# Shaping a minibinder's interface with a nucleoside hydrolase

The target, a nucleoside hydrolase or one domain of it: MTDYPERWSQVEVTFIDGSIETYQLKVGSSFGRHLAKQAGEDNVLTLLCGPKVHSFPLASVRSWTLSEIEGKPE

The starting minibinder, 78 residues long: NFMSAKEAKDRMLRRMLKWLIRRFKAVLKKLPKGNPLRKLVRKLKRVAKKQIKEGKYDQDFTEDAGSFLEHAEEVAAQ

The two are predicted to dock like this:
């Protein structure tokens, strides 16, 4: 697949201890509802960030937001 | 936790592919006949089904197919 633009989103995770972490995912804006469904089914929030896999017990997550960003992050 | 990083990645990619397949089916119902995107949609759906059948998941494919699907859905909504 060669010439369709990449879609990038940022996920900001707020943990129950108040800490905040930000992740960039190569996904479009519609991924947020899929992520919510999968997290609810698994009780784990899983984020694929290139070669890295981040998995958080959902109970440790207070909230998260996904928003599409312009272009590939650095 | 009994799931390795590879197993967690594969599980997520499999579920993403299943989700993409449903959306590809829906967009084919909406795209006008003769629209050139229809051929690529069918091809990507076929590749996604093959990855699920074989249990061999490609993150780059899944992410690129997702980006294309967002585009195809925008076109179908016009």
């Amino acid at each position: 697949m060669t010439d369709y633009p990449e879609r990038w989103s940022q996920v900001e995770v707020t943990f129950i201890d108040g800490s905040i972490e930000t992740y960039q995912l190569k996904v479009g804006s519609s991924f947020g509802r899929h992520l919510a469904k999968q997290a609810g089914e698994d009780n784990v929030l899983t984020l694929l960030c290139g070669p890295k896999v981040h998995s958080f017990p959902l109970a440790s997550v207070r909230s998260w937001t996904l928003s599409e960003i312009e272009g590939k992050p650095e | 936790n009994f799931m390795s990083a590879k197993e967690a990645k594969d599980r997520m990619l499999r579920r993403m592919l299943k989700w993409l397949i449903r959306r590809f089916k829906a967009v084919l119902k909406k795209l006008p006949k003769g629209n050139p995107l229809r051929k690529l949609v069918r091809k990507l759906k076929r590749v996604a089904k093959k990855q699920i059948k074989e249990g061999k998941y490609d993150q780059d494919f899944t992410e690129d197919a997702g980006s294309f699907l967002e585009h195809a859905e925008e076109v179908a909504a016009q």

The site centred on the target's hydrophobic Phe31 and Leu48. Helix 1 of the binder covered them, reaching the strand residues Thr46 and Val53 and the helical residues Gln38 and Asp42. Helix 3 lay along target loops bearing Tyr4, Arg7, Lys26 and Gly28, and met target Ser30 near the start of a helix.

All structures and outcomes described here were predicted by computation, and none was verified by measurement. Each trial made one or more substitutions in the parent, meaning the best binder up to that point, and was judged against it.

## The hydrophobic centre and its rim

In trial 1, due to p.Met12Phe in helix 1, the predicted interaction was reinforced. Methionine had rested against target Gln38, Thr46 and Leu48; phenylalanine kept Thr46 and Leu48 and reached Phe31 in place of Gln38. An aromatic ring probably filled this hydrophobic patch better than a flexible chain. The variant became the parent.

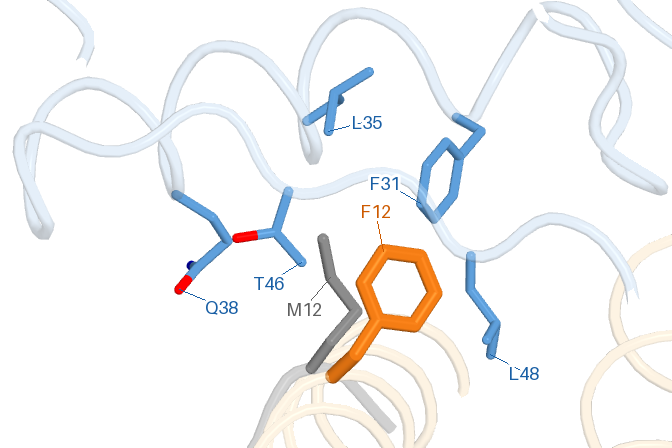
The p.Met12Phe substitution, with the old side chain in gray, the new in orange, and target Phe31, Leu35, Gln38, Thr46 and Leu48 in blue. The close-ups each come from a single predicted structure, whose polar contacts are dashed; only those that persist from model to model count as bonds in the text.

When the binder underwent p.Lys9Met, p.Arg15Thr and p.Gln59Tyr in trial 2, its complex was predicted to form far less readily. No reliable bound arrangement emerged. In the parent, Lys9 had touched target Leu48, Arg15 had formed a salt bridge with target Asp42, and Gln59 had hydrogen-bonded to the backbone of target Gly50. Disrupting the polar links may have mattered, but the substitutions were not separated.

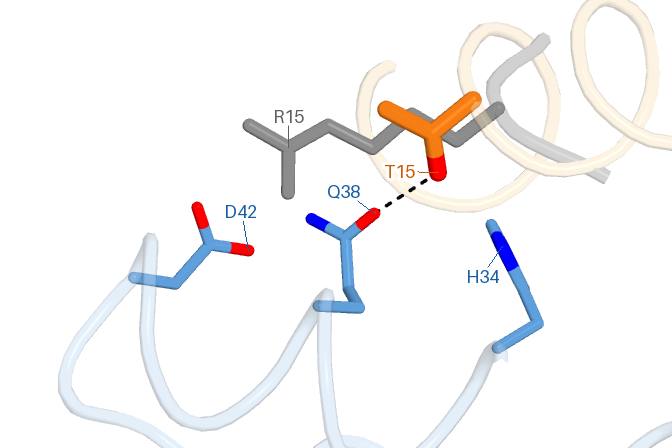
The p.Arg15Thr substitution with target His34, Gln38 and Asp42.

In trial 3, predicted binding with p.Ser67Asn in helix 3 held roughly level. Serine had hydrogen-bonded to the backbone of target Arg7. With asparagine the binder sat differently, bonding to the backbone of target Pro5 and touching Lys26. One backbone partner may have compensated for the other, and the parent was kept.

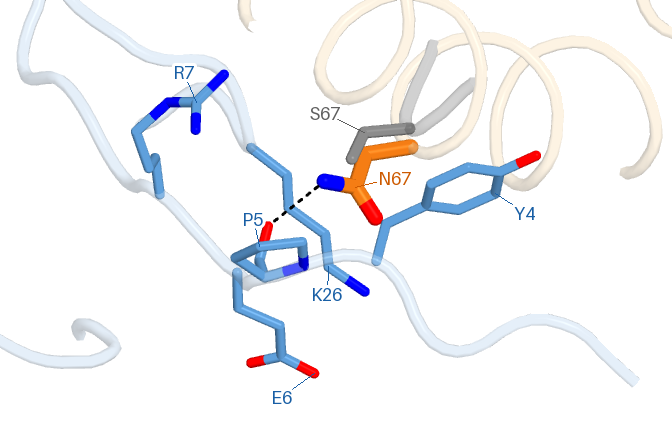
The p.Ser67Asn substitution near target Pro5, Arg7 and Lys26, with the old binder overlaid on the new pose.

Applied in trial 4, p.Lys9Phe yielded a much looser predicted binder. The ring kept lysine's contact with target Leu48 and added Val53, but binder Phe12 lost target Phe31, and binder Arg15 lost its hydrogen bond to target Gln38. A rigid ring here may have nudged helix 1 out of its better fit.

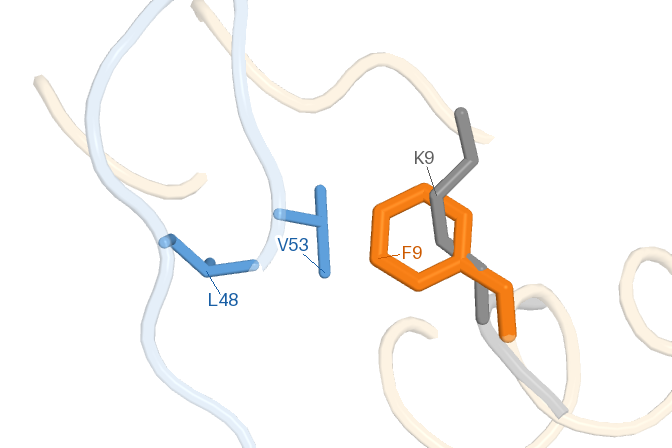
The p.Lys9Phe substitution beside target Leu48 and Val53, with the old binder overlaid on the new pose.

## Helix 3 along the target's loops

Carrying p.Glu63Trp, the binder of trial 5 was severely impaired in modelled binding. Glutamate had lain against target Lys26, and tryptophan additionally reached Val27, Phe31 and Leu48. Hydrogen bonds from binder Arg15 to target Gln38 and from binder Glu73 to target Ser30 disappeared. The wider packing perhaps could not repay those losses and the removal of a negative charge beside a lysine.

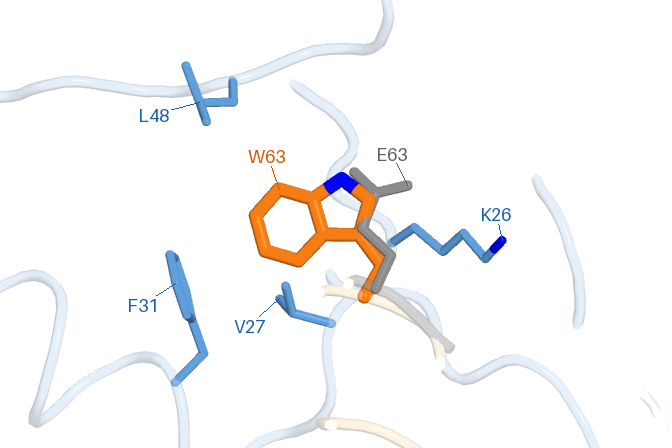
The p.Glu63Trp substitution among target Lys26, Val27, Phe31 and Leu48.

Due to p.Met16Leu, p.Ser67Gly and p.His71Asn, the computed interaction in trial 6 was undermined. The binder docked differently: its residue 16 moved from target Phe31 to Tyr4, and its residue 71 from target Tyr4 to Leu48 and Gly50. Glycine lacked serine's bond to target Arg7 and only grazed Lys26. So broad a rearrangement could not be traced to any single substitution.

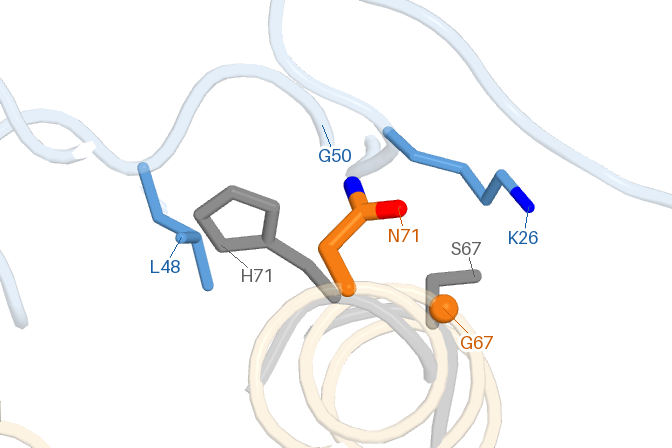
The p.His71Asn and p.Ser67Gly substitutions near target Lys26, Leu48 and Gly50, with the old binder overlaid on the new pose.

Once the binder underwent p.Glu70Tyr in trial 7, its complex was expected to form much less readily. Glutamate had nestled against target Arg7 and Gly28 and hydrogen-bonded to the side chain and backbone of Ser30. The tyrosine variant could not be placed with confidence. A carboxylate suits the exposed backbone amides at the start of a helix, a role that a bulky neutral ring probably could not fill.

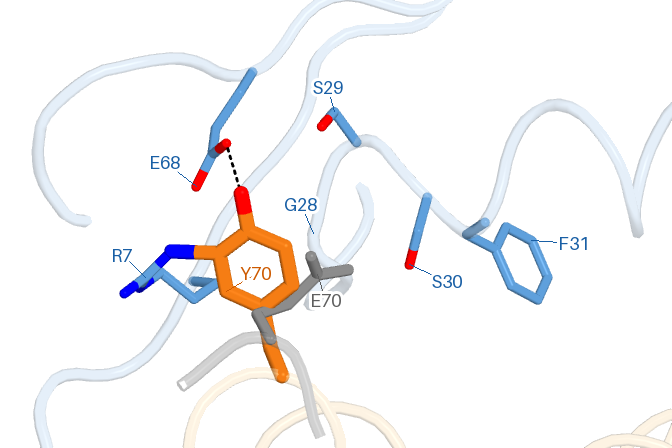
The p.Glu70Tyr substitution with target Arg7, Gly28, Ser29, Ser30 and Phe31.

In trial 8, modelled binding with p.Arg15Leu, p.Gln59Met and p.Ser67Leu worsened sharply, leaving no dependable structure of the complex. The original side chains had made polar links to target Asp42, Gly50 and Arg7, respectively. Hydrophobic replacements could hardly reproduce these, which plausibly explained their joint effect.

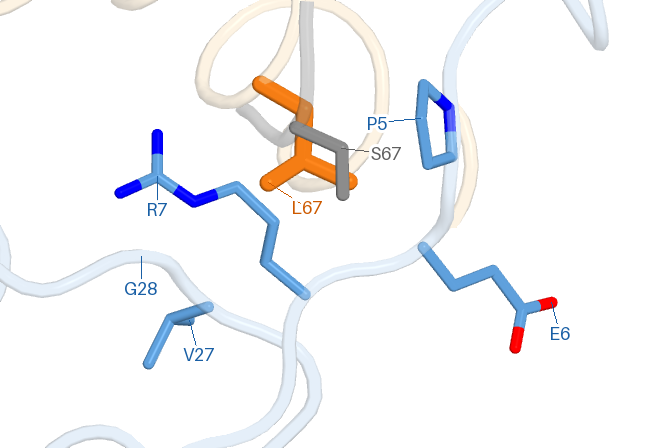
The p.Ser67Leu substitution with target Pro5, Glu6, Arg7, Val27 and Gly28.

## The target's backbone near Pro51 and Gly28

Applied together in trial 9, p.Phe2His, p.Ala8Ile and p.Lys9Arg yielded a tighter predicted binder. Binder residue 2, in a loop, had no consistent target contact before or after. Isoleucine offered target Val53 a larger hydrophobic partner than alanine had. Arginine exchanged lysine's contact with target Leu48 for Val53 and hydrogen-bonded to the backbone of Gly50 and Pro51. Binder Phe12 also gained contact with target Leu35 and Gln38. Packing and hydrogen bonding may both have helped, and all three substitutions passed into the new parent.

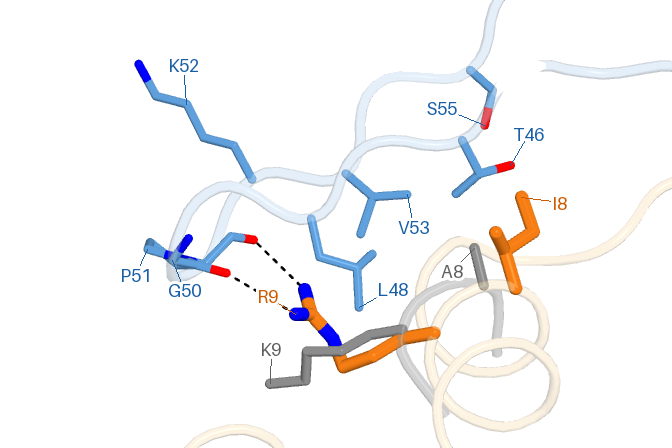
The p.Lys9Arg and p.Ala8Ile substitutions beside target Leu48, Gly50, Pro51 and Val53.

In trial 10, due to p.Gly66Asp in helix 3, the modelled interaction was reinforced. Glycine had made no lasting contact, whereas aspartate leaned on target Val27 and hydrogen-bonded to the backbone of Gly28. The short carboxylate seemed well placed for this loop, and replacing glycine may also have steadied the helix. This substitution was carried forward.

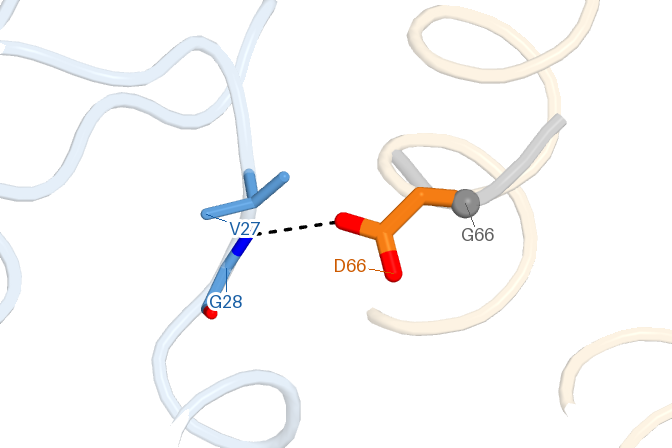
The p.Gly66Asp substitution beside target Val27 and Gly28.

## Where helices 1 and 3 flank target Ser30 and Phe31

Carrying p.Ile8Trp, p.Phe12Ile and p.Glu70His, the binder of trial 11 was impaired in predicted binding relative to the new parent. Tryptophan left target Val53 for Asp42, Val44, Thr46 and Ser55. Isoleucine kept target Thr46 and Leu48 but fell short of Phe31. Histidine preserved glutamate's contacts without its negative charge. The missing ring at binder position 12 or the missing charge might have contributed, though neither was isolated.

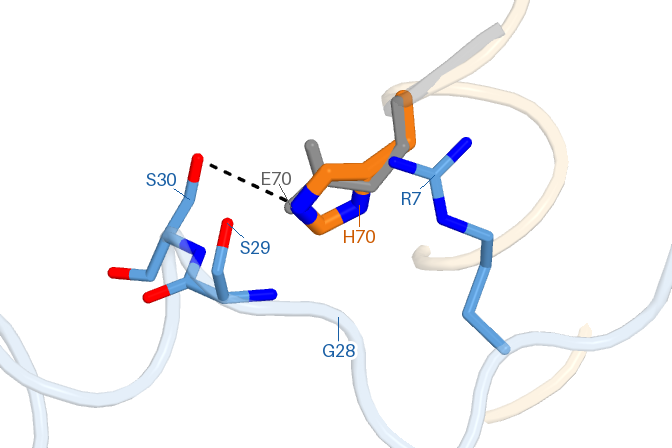
The p.Glu70His substitution with target Arg7, Gly28, Ser29 and Ser30.

After the binder underwent p.Met16Phe, p.Asp66Ser and p.Ser67Thr in trial 12, its complex was predicted to form less readily. Phenylalanine extended methionine's contact with target Phe31 to Val27 and His34. However, binder residues 66, 67 and 70 lost their hydrogen bonds to the target backbone at Gly28, Arg7 and Ser30, respectively. Extra hydrophobic contact apparently did not offset the loosening of this polar network.

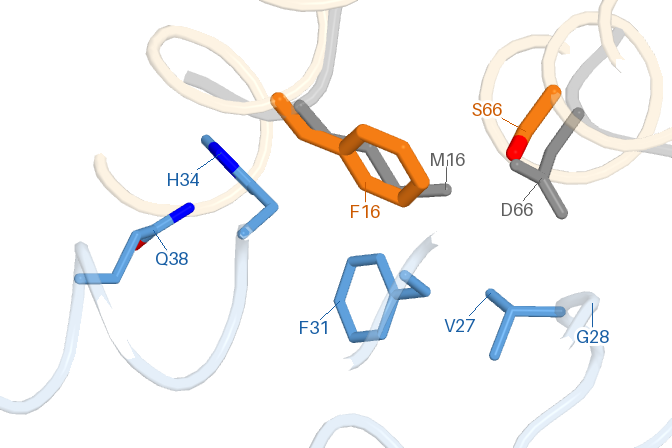
The p.Met16Phe and p.Asp66Ser substitutions with target Val27, Gly28, Phe31 and His34.

In trial 13, computed binding with p.Arg23Met, p.Glu63Ala and p.Phe68Pro worsened greatly, and the binder's placement became uncertain. Arginine had only brushed target Ser30, while glutamate had touched target Lys26 and phenylalanine target Tyr4. Proline cannot donate the backbone hydrogen bond that a helix relies on, so distortion of helix 3 was one possible cause.

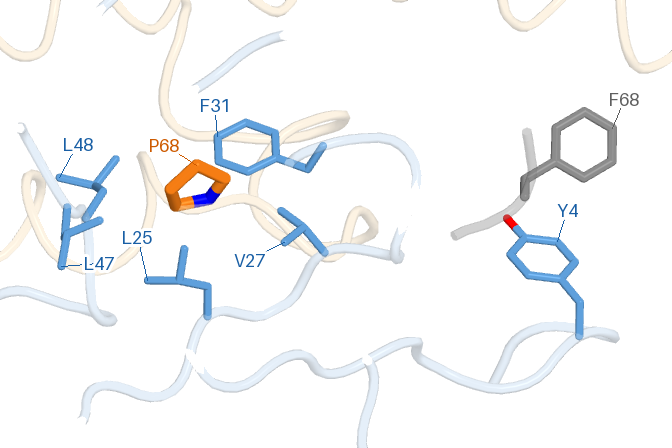
The p.Phe68Pro substitution with target Tyr4, Val27, Phe31 and Leu48, the variant overlaid on the earlier design's pose.

## The charged edges of the site

Applied in trial 14, p.Glu74Leu yielded a binder predicted to be about equivalent to the parent. Glutamate, near the end of helix 3, had formed a salt bridge with target Arg7, which leucine scarcely reached. Peripheral salt bridges often contribute little because water competes for both charges, and that may have applied here. The parent retained Glu74.

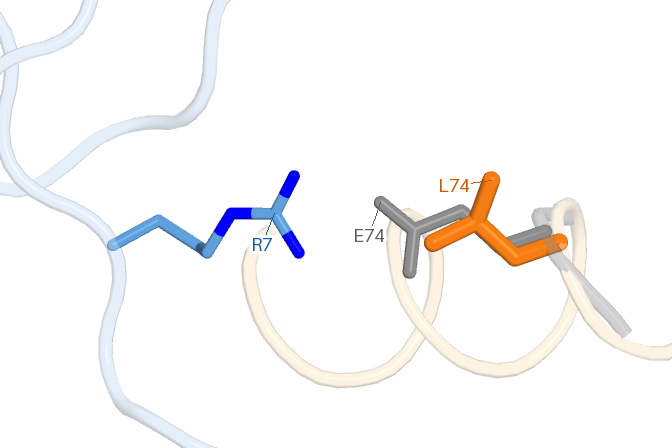
The p.Glu74Leu substitution beside target Arg7.

Carrying p.Ile8Leu, p.Arg15Glu and p.Phe68Ile, the binder of trial 15 was impaired in computed binding. The new side chains still met target Val53, Gln38 and Tyr4, respectively. But the charge reversal removed the salt bridge to target Asp42, and binder Arg9 lost its bond to target Pro51. These losses offered a reasonable explanation, without singling out one substitution.

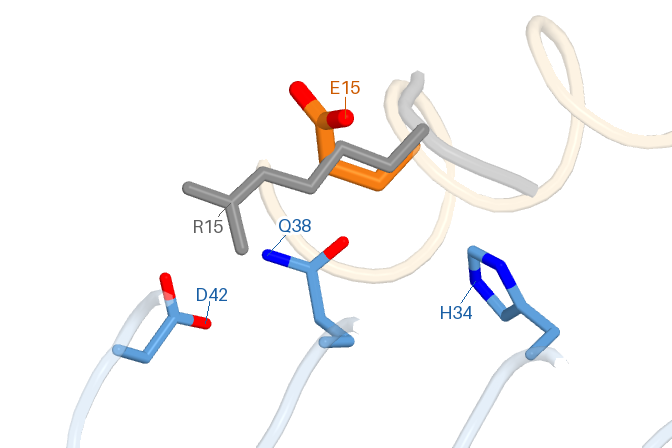
The p.Arg15Glu substitution with target His34, Gln38 and Asp42.

## Facing the target's Lys26 to Phe31 segment

In trial 16, due to p.Phe12His, the predicted interaction was undermined. Phenylalanine had sat among target Phe31, Thr46 and Leu48; histidine found no stable partner, and the binder shifted to another arrangement. Since histidine is aromatic but smaller and more polar, the position seemed to depend on hydrophobic bulk as well as ring shape.

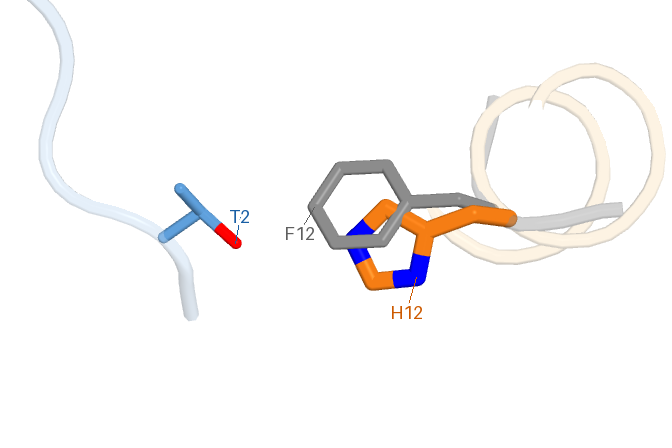
The p.Phe12His substitution and target Thr2, with the old binder overlaid on the new pose.

When the binder underwent p.Asp66Glu in trial 17, its complex was expected to form less readily. Aspartate's contacts with target Val27 and Gly28 gave way to a hydrogen bond with Tyr4 as the binder repositioned. The charge was unchanged, suggesting that one extra methylene group spoiled the fit to the loop.

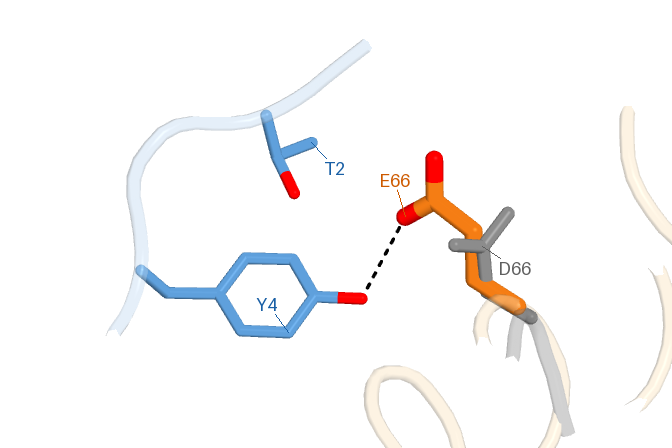
The p.Asp66Glu substitution near target Thr2 and Tyr4, with the old binder overlaid on the new pose.

In trial 18, predicted binding with p.Arg11Lys, p.Gln59Met and p.Glu70Arg worsened steeply. Lysine preserved the salt bridge to target Asp42. Methionine stayed against target Leu48 but lost glutamine's hydrogen bond to Gly50. Binder Arg70 still bonded to target Ser30, though no longer to its backbone, and brought a positive charge close to target Arg7. Repulsion and lost backbone bonds may have acted together.

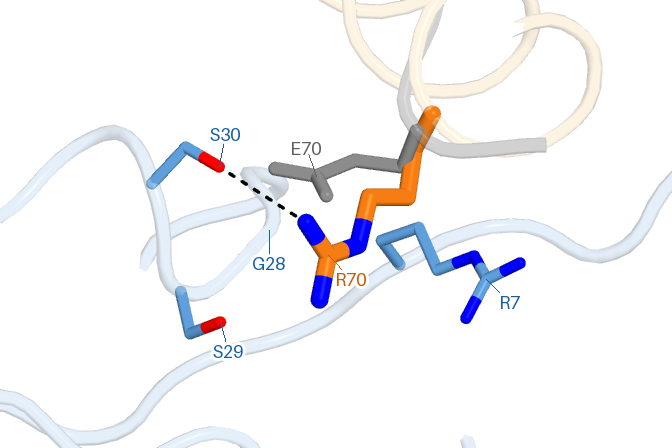
The p.Glu70Arg substitution with target Arg7, Gly28, Ser29 and Ser30.

Applied in trial 19, p.Glu63Pro, p.Asp66Trp and p.Ser67Thr yielded a far looser predicted binder, with no trustworthy position on the target. The original residues had touched target Lys26 and bonded to the backbone of Gly28 and Arg7. Proline may have bent helix 3, and tryptophan may have crowded the loop, but no contacts were available to check either idea.

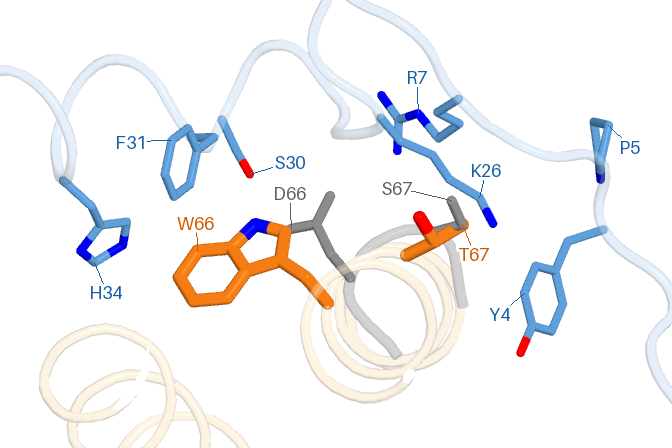
The p.Ser67Thr and p.Asp66Trp substitutions with target Tyr4, Arg7, Lys26, Ser30 and Phe31.

## The interface as a whole

The best design was the parent established in trial 10, carrying p.Phe2His, p.Ala8Ile, p.Lys9Arg, p.Met12Phe and p.Gly66Asp. It was predicted to bind far better than the starting binder, and its interface was modelled with confidence.

Its sequence: NHMSAKEIRDRFLRRMLKWLIRRFKAVLKKLPKGNPLRKLVRKLKRVAKKQIKEGKYDQDFTEDADSFLEHAEEVAAQ

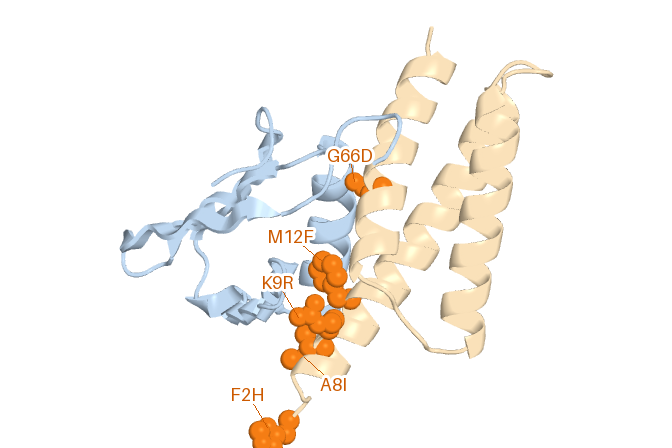
The whole final complex, with the target in pale blue, the binder in pale orange, and side chains that differ from the start as orange spheres.

On binder helix 1, the predictions favored a hydrophobic ring at position 12 against target Phe31, Thr46 and Leu48, flanked by the binder's Leu13, Met16 and Trp19. Binder Ile8 and Arg9, favored as part of a group, covered target Val53 and reached the backbone of Pro51. Positive side chains at binder positions 11 and 15 complemented target Asp42.

On helix 3, they favored polar side chains matched to the target's backbone: binder Gln59 for target Gly50, a short aspartate at 66 for target Gly28, serine at 67 for target Arg7, and glutamate at 70 for target Ser30. Binder Glu63 and Asp64 faced target Lys26, while binder Phe68 and His71 covered target Tyr4. Asparagine at binder position 67 and leucine at 74 were tolerated.

The predictions argued against large rings at binder positions 9, 63 and 70, a polar ring at 12 and a longer acid at 66. On evidence from combined substitutions only, they also discouraged proline in helix 3 and charge reversal at 15 or 70. Above all, they favored adding hydrophobic contact only where the hydrogen bonds to the target's backbone and the complementary charges stayed in place.